# Tuning a nanobody against a Pedobacter DUF4440 protein

The surface covered by the binder comprised several β-strands and a short helix near the C-terminus of the target, a DUF4440 domain-containing protein from an unclassified Pedobacter. The binder was a nanobody, numbered here sequentially along its chain rather than by an antibody scheme.

Target sequence: MNREEDKQEAVKVVDQFYDRVAEGKYEAVDALFSSEFWKVTSKEKLHNLLIKKKEKLGKLNTKLLAKWETKRIESSNPSSNYALLYDNKYDKFEAKESFRLVMEKNQIKIIAFNINSDAFLQ

Starting nanobody: QVQLQESGGGLVQAGGSLRLSCAASGYGFSAYIMGWYRQAPGKEREFVAAISWSGRTKYADSVKGRFTISRDNAKNTVYLQMNSLKPEDTAVYYCAANAQNYGGRTYWGQGTQVTVSS

Backbone model:
């Protein structure tokens, strides 16, 4: 539980997410998400969320990993789970953004992404 | 991922008050916009109230001035104070995580019955 090495690997995936979003490369973001994520939403819905996020929040100025947890289950069916919570500051608002990630075919993939900001209640 | 459990429902006479609670378990509670929805028999589930991590709120017009949503992030709990209850408030009330979501998943509790008698 809570291995620093595992956290660092998950953070690398989230860094790619934020870099690709900042560059407006929304199609390139799709590859960071797990097959399980796609069972509950479409690529169109994710891209619309990212466009709306930029519209309501503006440019990301500061990201801060505020909380993290990691867990490995070592059995005949091993699994790795990652949870990261970011306190982010954008041009217009602050946001709390969470990622849940899993190991899928030897790659860490995002399985859930959520945003909490006052911007979404206006 | 996130599990929600409502409590505080029951039977109350018109004009009365109830306070609903929603206990959340799982990681990332503060990352969710939390909310309350309700569903009367034979009707669609409808929005009641939502609250952001910082406490900004939004209410359905039908409940403004009578209902107050609040959250305690340290206890991972959301509340709905319902005052001046009317028979038309009778419904199953559901706690929701990610309530104002544009493309992600909304998580639901199992619901708690509120019955307002005339």
């Amino acid at each position: 539980m809570n291995r620093e090495e595992d956290k660092q690997e998950a953070v690398k995936v989230v860094d790619q997410f934020y870099d690709r979003v900042a560059e407006g490369k929304y199609e390139a973001v799709d590859a960071l998400f797990s097959s399980e994520f796609w069972k509950v939403t479409s690529k169109e819905k994710l891209h619309n969320l990212l466009i709306k996020k930029k519209e309501k929040l503006g440019k990301l100025n500061t990201k801060l990993l505020a909380k993290w947890e990691t867990k490995r289950i070592e059995s005949s069916n091993p699994s790795s789970n990652y949870a990261l919570l970011y306190d982010n500051k954008y041009d217009k608002f602050e946001a709390k953004e969470s990622f849940r990630l899993v190991m899928e075919k030897n790659q860490i993939k995002i399985i859930a992404f959520n945003i909490n900001s006052d911007a979404f209640l206006q | 991922q996130v599990q929600l459990q409502e409590s505080g429902g029951g039977l109350v006479q018109a004009g009365g008050s109830l306070r609903l609670s929603c206990a959340a378990s799982g990681y990332g509670f503060s990352a969710y916009i939390m909310g309350w929805y309700r569903q009367a028999p034979g009707k669609e589930r409808e929005f009641v109230a939502a609250i952001s991590w910082s406490g900004r709120t939004k209410y359905a017009d039908s409940v403004k001035g009578r209902f107050t949503i609040s959250r305690d992030n340290a206890k991972n709990t959301v509340y709905l104070q319902m005052n001046s209850l009317k028979p038309e408030d009778t419904a199953v009330y559901y706690c929701a995580a990610n309530a104002q979501n544009y493309g992600g998943r909304t998580y639901w509790g199992q619901g708690t019955q509120v019955t307002v008698s005339s």

All structures and binding effects were computed, and none came from an experiment. Each mutant was compared with the baseline, the best design so far, and its mutations were carried forward only if it became the new baseline.

## 1. Arg56Asp

Computed against the baseline, Arg56Asp was strongly negative for binding. In CDR2, Arg56 had rested against the target's Asp118 and Leu121. The mutant could not be placed reliably, but exchanging a positive charge for a negative one beside Asp118 probably introduced repulsion.

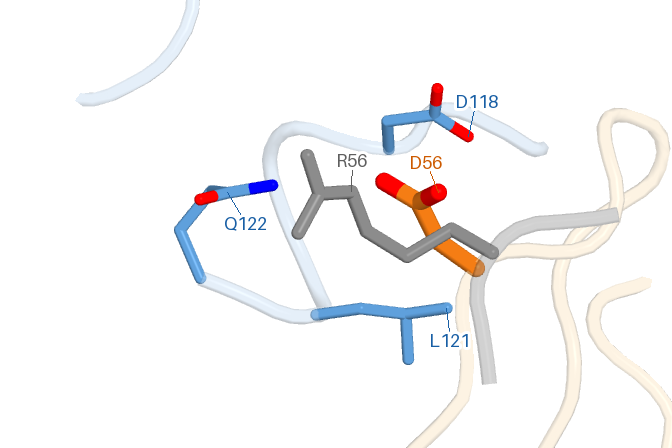
Arg56Asp near target Asp118, Leu121 and Gln122, with the old side chain gray, the new one orange and target residues blue. In every panel, a dashed line is a polar contact in that particular model; a bond that most other predictions lack is treated as absent in the text.

## 2. Tyr27Arg

Tyr27Arg was predicted to bind far more weakly than the baseline. This CDR1 tyrosine had lain across target Lys67, Glu69, Ala83, Leu84 and Leu85, hydrogen bonding to the Lys67 backbone. No dependable arrangement emerged with arginine, whose flexible, charged chain was presumably a poor substitute for a ring on this partly nonpolar patch.

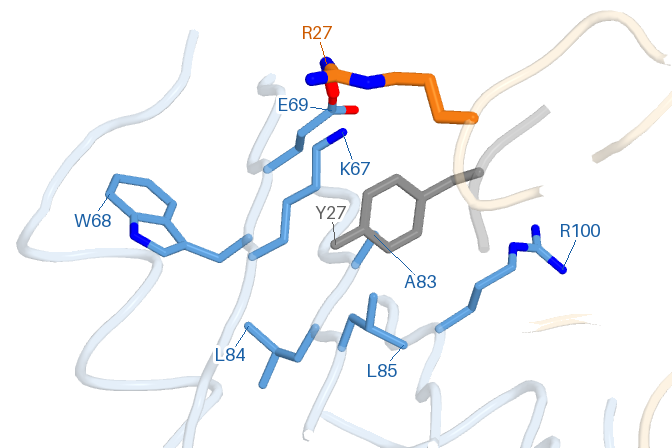
Tyr27Arg with target Lys67, Glu69, Ala83 and Leu85.

## 3. Ser54Asp

Ser54Asp pushed predicted binding downward. The CDR2 serine had hydrogen bonded to target Asp118. Although the mutant's position was uncertain, a carboxylate would be expected to repel the acid that a hydroxyl had complemented.

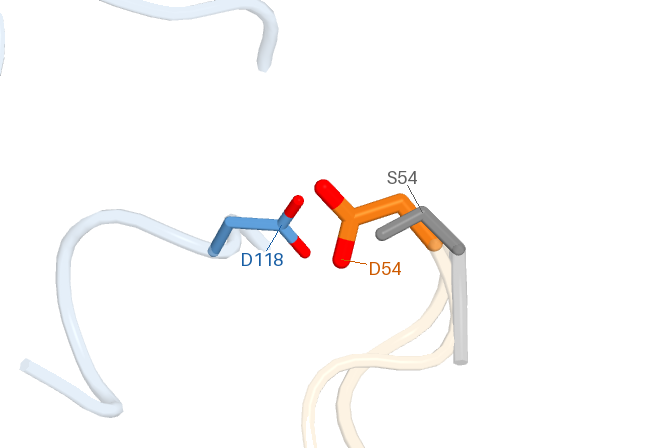
Ser54Asp, overlaid on the baseline pose, beside target Asp118.

## 4. Asn98Leu

The computed effect of Asn98Leu on binding was negative. Asn98, in CDR3, had formed a hydrogen bond with target Asn114. Leucine is similar in size but has no polar group to make that bond, and the modelled complex became unreliable.

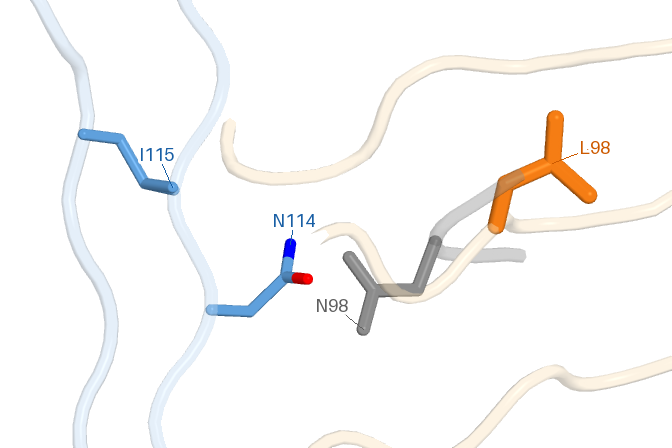
Asn98Leu with target Asn114 and Ile115.

## 5. Ser52Glu

Relative to the baseline, Ser52Glu gave much weaker predicted binding. Ser52 of CDR2 had hydrogen bonded to target Asp118 and touched Leu121. The model found no convincing placement for the mutant, in which glutamate probably brought both excess length and a like charge to Asp118.

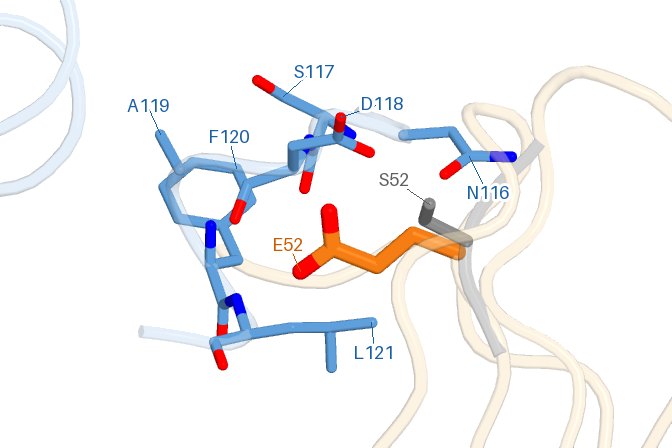
Ser52Glu, overlaid on the baseline pose, near target Asp118 and Leu121.

## 6. Trp53Ser

Trp53Ser drove predicted binding sharply down. The CDR2 tryptophan had leaned on target Lys96 while its backbone bonded to Asn116. The mutant's contacts were uncertain, but serine could hardly replace the broad surface that an indole offers to a lysine chain.

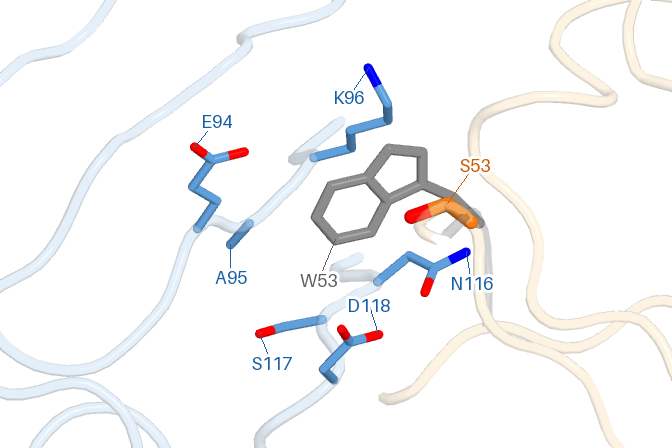
Trp53Ser with target Lys96 and Asn116.

## 7. Arg56His

Computed against the baseline, Arg56His was positive for binding. Histidine preserved the packing on target Asp118 and Leu121 and added a hydrogen bond to Gln122. A compact, largely neutral polar ring apparently suited this site, so a positive charge did not seem necessary. This mutant became the baseline.

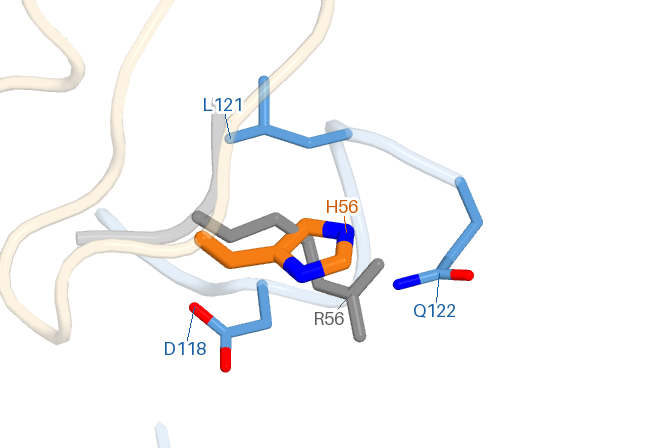
Arg56His with target Asp118, Leu121 and Gln122.

## 8. Ser30Thr

Ser30Thr was predicted to be weaker than the baseline. In CDR1, the backbone bond from Ser30 to target Asn116 disappeared, and threonine only grazed Lys96. The binder's Tyr32 also lost its hold on Asn114 and Asn116. New contacts from binder Trp53 and Asn98 apparently did not compensate, suggesting that the added methyl group had unsettled the loop.

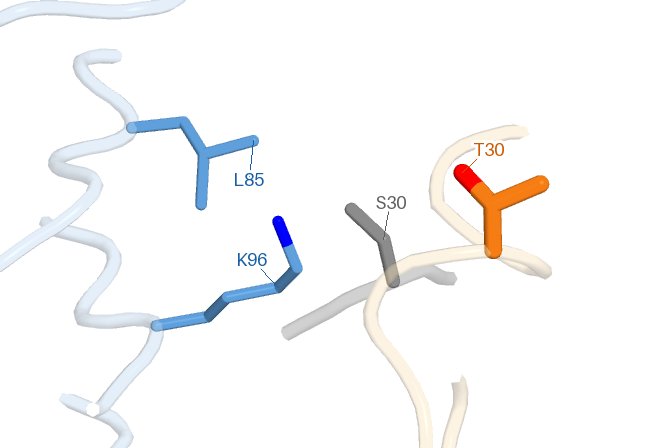
Ser30Thr with target Leu85 and Lys96.

## 9. Ser30Thr/Tyr32Phe/Ile33Leu

Together, Ser30Thr/Tyr32Phe/Ile33Leu pushed predicted binding far upward. All three CDR1 positions kept their partners, including the backbone bonds from residues 30 and 32 to target Asn116. The gains lay nearby: binder Tyr27 bonded to the backbone of target Trp68, and binder Ala31 reached Lys96 and Glu97. The bond from His56 to target Gln122 was lost.

The loop seemed to sit better as a whole, although this comparison could not apportion credit among the mutations. All three entered the baseline.

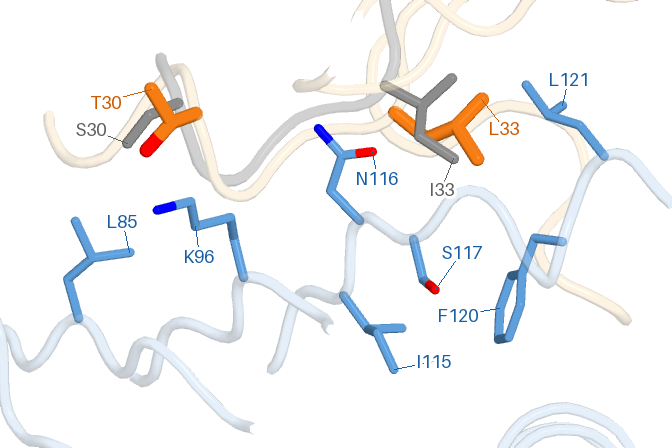
Ile33Leu and Ser30Thr with target Lys96, Asn116 and Leu121.

## 10. Thr30Tyr

The computed effect of Thr30Tyr on binding was strongly negative. Tyrosine kept the backbone bond to target Asn116 and reached Lys67, Leu85 and Lys96. However, the binder's Tyr27 lost both its packing and its hydrogen bond at Lys67. The new ring probably competed with a neighbor that was already well placed.

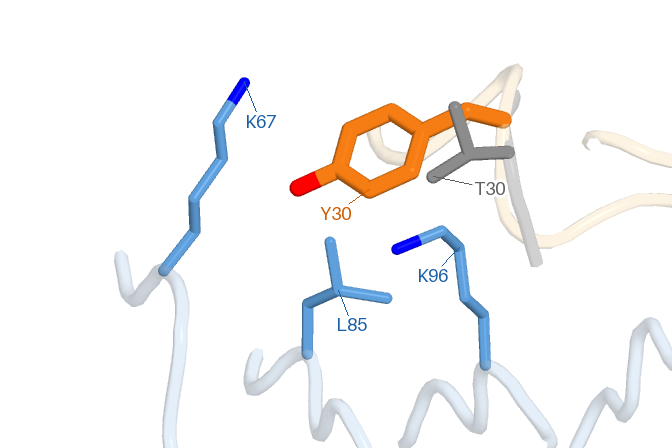
Thr30Tyr with target Lys67, Leu85 and Lys96.

## 11. Leu33Ile

Against the baseline, the reversion Leu33Ile was far weaker in predicted binding. Both isomers touched target Asn116 and Leu121, but with isoleucine the binder's Tyr27 lost its bonds to the Lys67 and Trp68 backbones, while CDR3 gained some contacts. This isolated leucine as an important part of the triple mutation. Isoleucine branches closer to the backbone, which may have altered how CDR1 sat.

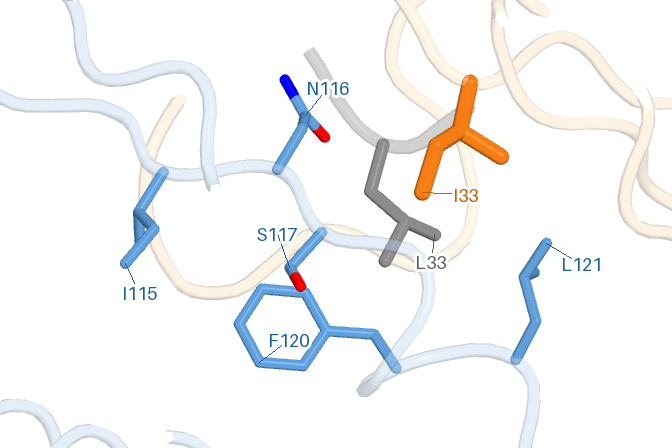
Leu33Ile with target Asn116, Phe120 and Leu121.

## 12. Gly103Tyr

Gly103Tyr sent predicted binding steeply downward. The CDR3 glycine had scarcely met the target, whereas tyrosine packed against its Asn48, Leu49 and Lys52. The binder's Tyr102 lost Asn48 and Lys52, and Asn98 no longer packed on target Asn114. Added bulk again appeared to displace existing interactions.

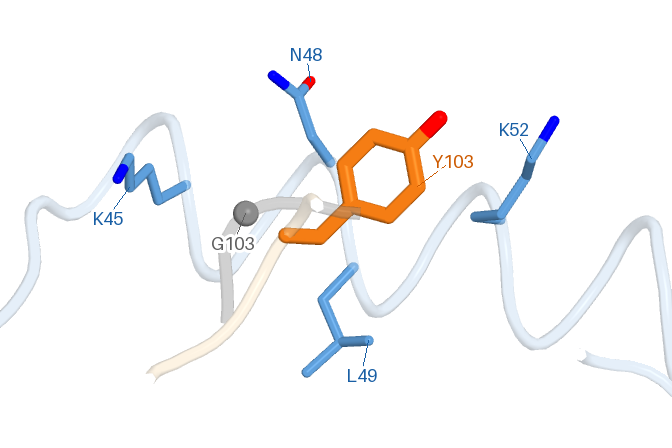
Gly103Tyr with target Asn48, Leu49 and Lys52.

## 13. Ala50Met/Ser54Val/Tyr102Phe

Computed against the baseline, Ala50Met/Ser54Val/Tyr102Phe was strongly negative for binding. In CDR2, Ala50 had only brushed target Leu121, and Ser54 had bonded to Asp118. In CDR3, Tyr102 had packed on target Lys52 and Phe120. Valine could not supply the serine's hydrogen bond, but with simultaneous mutations and no trustworthy structure, the cause remained open.

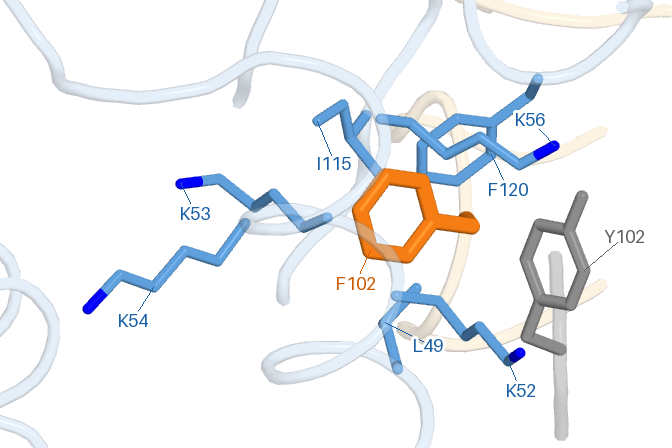
Tyr102Phe, overlaid on the baseline pose, near target Lys52 and Phe120.

## 14. Asn98Thr

Asn98Thr was predicted to be much weaker than the baseline. Asparagine had both packed against and bonded to target Asn114. The mutant's placement was unresolved, but the shorter, branched threonine probably could not reproduce the amide's reach and geometry.

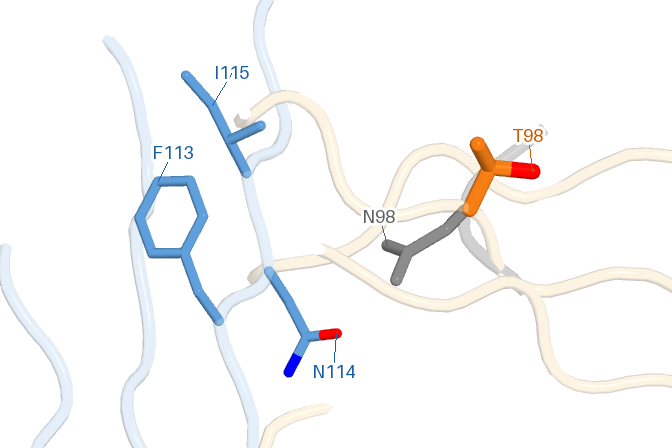
Asn98Thr, overlaid on the baseline pose, near target Asn114.

## 15. Asn98Asp

Asn98Asp moved predicted binding downward. Aspartate still packed against target Asn114 but no longer hydrogen bonded to it. Since it has nearly the shape of asparagine, the result suggested a need for the neutral amide, which can donate a hydrogen bond as well as accept one.

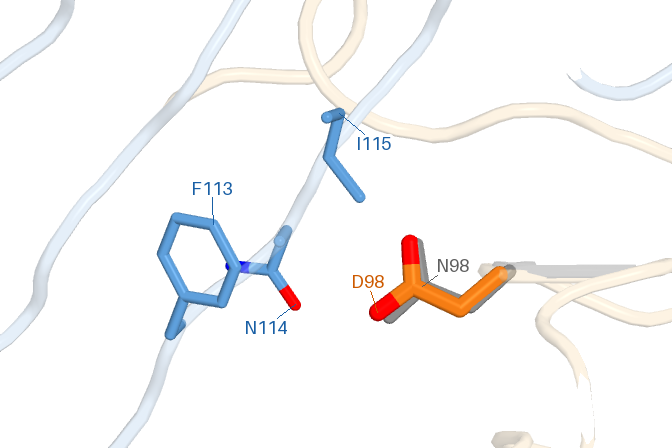
Asn98Asp with target Phe113, Asn114 and Ile115.

## 16. Tyr102Thr

The computed effect of Tyr102Thr on binding was positive. Residue 102 gave up target Asn48 and Lys52, kept Phe120, and settled against Ile115, bonding to its backbone through both main chain and side chain. The binder's Gly104 also paired with the backbone of target Phe113. The smaller residue seemed to let CDR3 lie along this strand, and the mutant became the baseline.

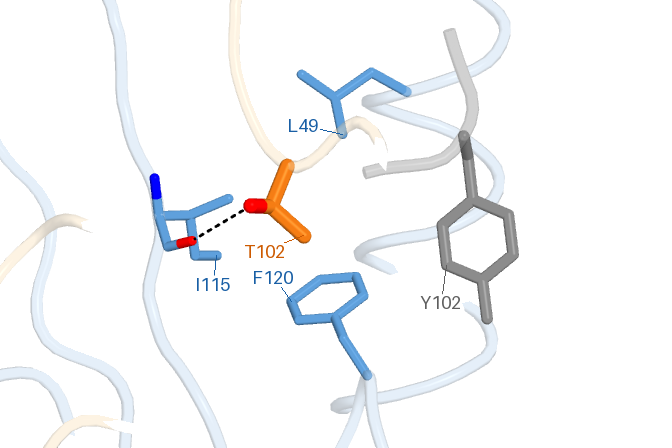
Tyr102Thr, with the old binder overlaid on the new pose, near target Leu49, Ile115 and Phe120.

## 17. Phe32Tyr

Phe32Tyr and the baseline were roughly equivalent in predicted binding. The restored hydroxyl bonded to target Asn114, while the binder's Ala31 lost its backbone bond to Asn116. These changes may have offset one another, and phenylalanine was retained.

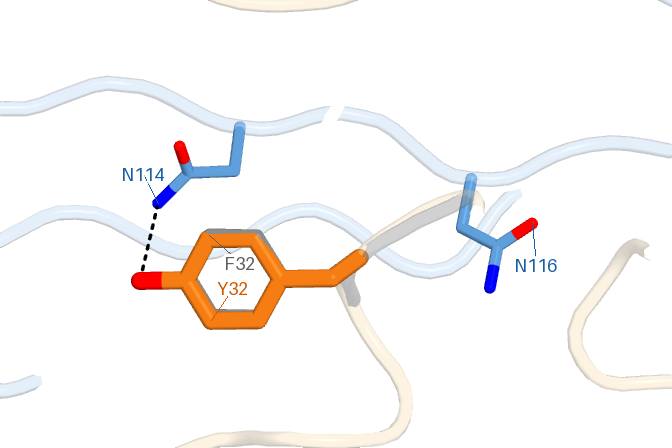
Phe32Tyr with target Asn114 and Asn116.

## 18. Trp53Ser/His56Ser/Gly103Phe

Trp53Ser/His56Ser/Gly103Phe pushed predicted binding far downward. The new serines bonded to target Asn116 and Asp118, respectively, and phenylalanine packed among target Leu49, Lys53, Phe113, Ile115 and Phe120. Yet CDR2 lost its packing on Asp118 and Leu121, and binder Asn98 its packing on Asn114. No single mutation could be blamed, although Trp53Ser and a ring at position 103 had each fared badly before.

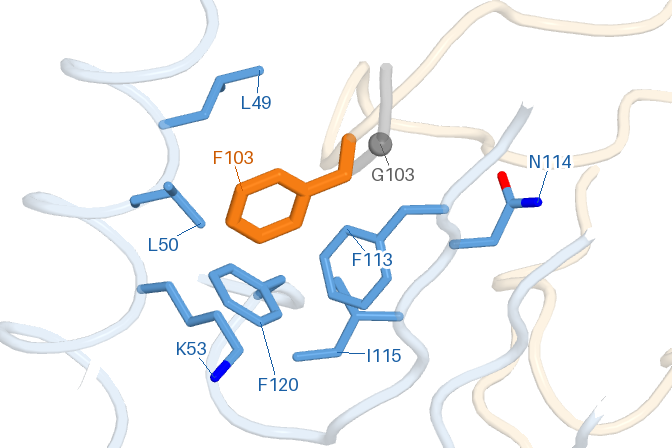
Gly103Phe with target Leu49, Phe113, Ile115 and Phe120.

## 19. Ile51His

Computed against the baseline, Ile51His was strongly negative for binding. This CDR2 isoleucine had made only glancing contact with target Leu121, and the mutant could not be positioned reliably, so contacts offered no explanation. Residue 51 usually points into a nanobody's core, where a polar ring might disturb the loop's support.

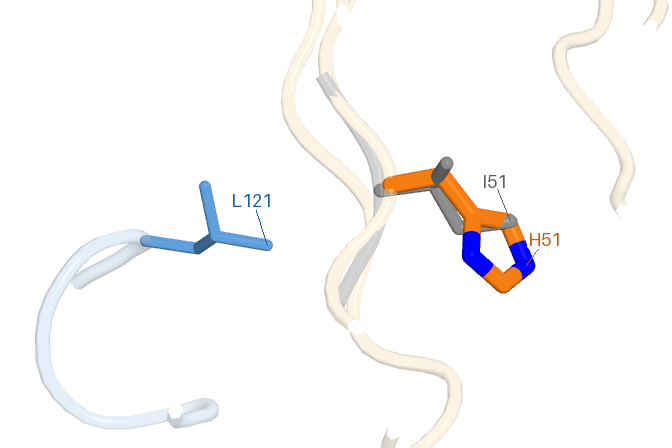
Ile51His, overlaid on the baseline pose, near target Leu121.

## The resulting design and the target's preferences

The best design was mutant 16, carrying Ser30Thr/Tyr32Phe/Ile33Leu/Arg56His/Tyr102Thr. It was predicted to bind far better than the starting nanobody, with a confidently modelled interface.

Final nanobody: QVQLQESGGGLVQAGGSLRLSCAASGYGFTAFLMGWYRQAPGKEREFVAAISWSGHTKYADSVKGRFTISRDNAKNTVYLQMNSLKPEDTAVYYCAANAQNTGGRTYWGQGTQVTVSS

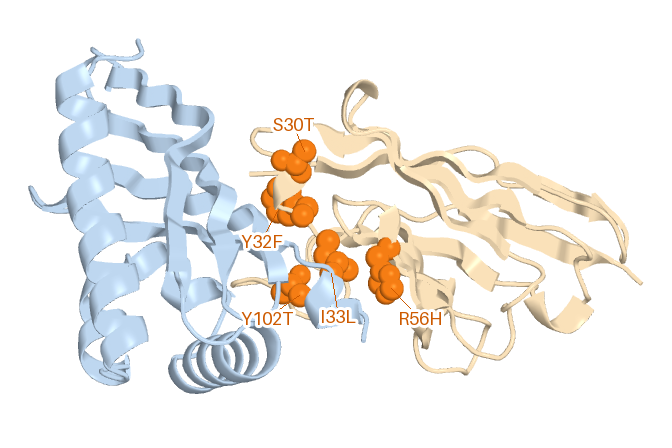
The final complex, with the target pale blue, the binder pale orange and side chains that differ from the start as orange spheres.

The predictions favored a binder that paired its backbone with the target strand running from Phe113 to Asn116. CDR1 residues 30 to 32 and Trp53 held target Asn116, while the small Thr102 and Gly104 followed Ile115 and Phe113. Around these bonds, the preferred binder side chains were tyrosine at 27, leucine at 33, tryptophan at 53 and the amide of asparagine at 98. Either phenylalanine or tyrosine served at 32, and threonine at 30 succeeded only alongside the other CDR1 mutations.

At target Asp118, the predictions favored small hydrogen bond donors at binder positions 52 and 54, with histidine at 56 also covering Leu121. They disfavored acids at all three positions, histidine in place of Ile51, and large rings at 30 or 103, where new contacts came at the expense of those made by neighboring residues.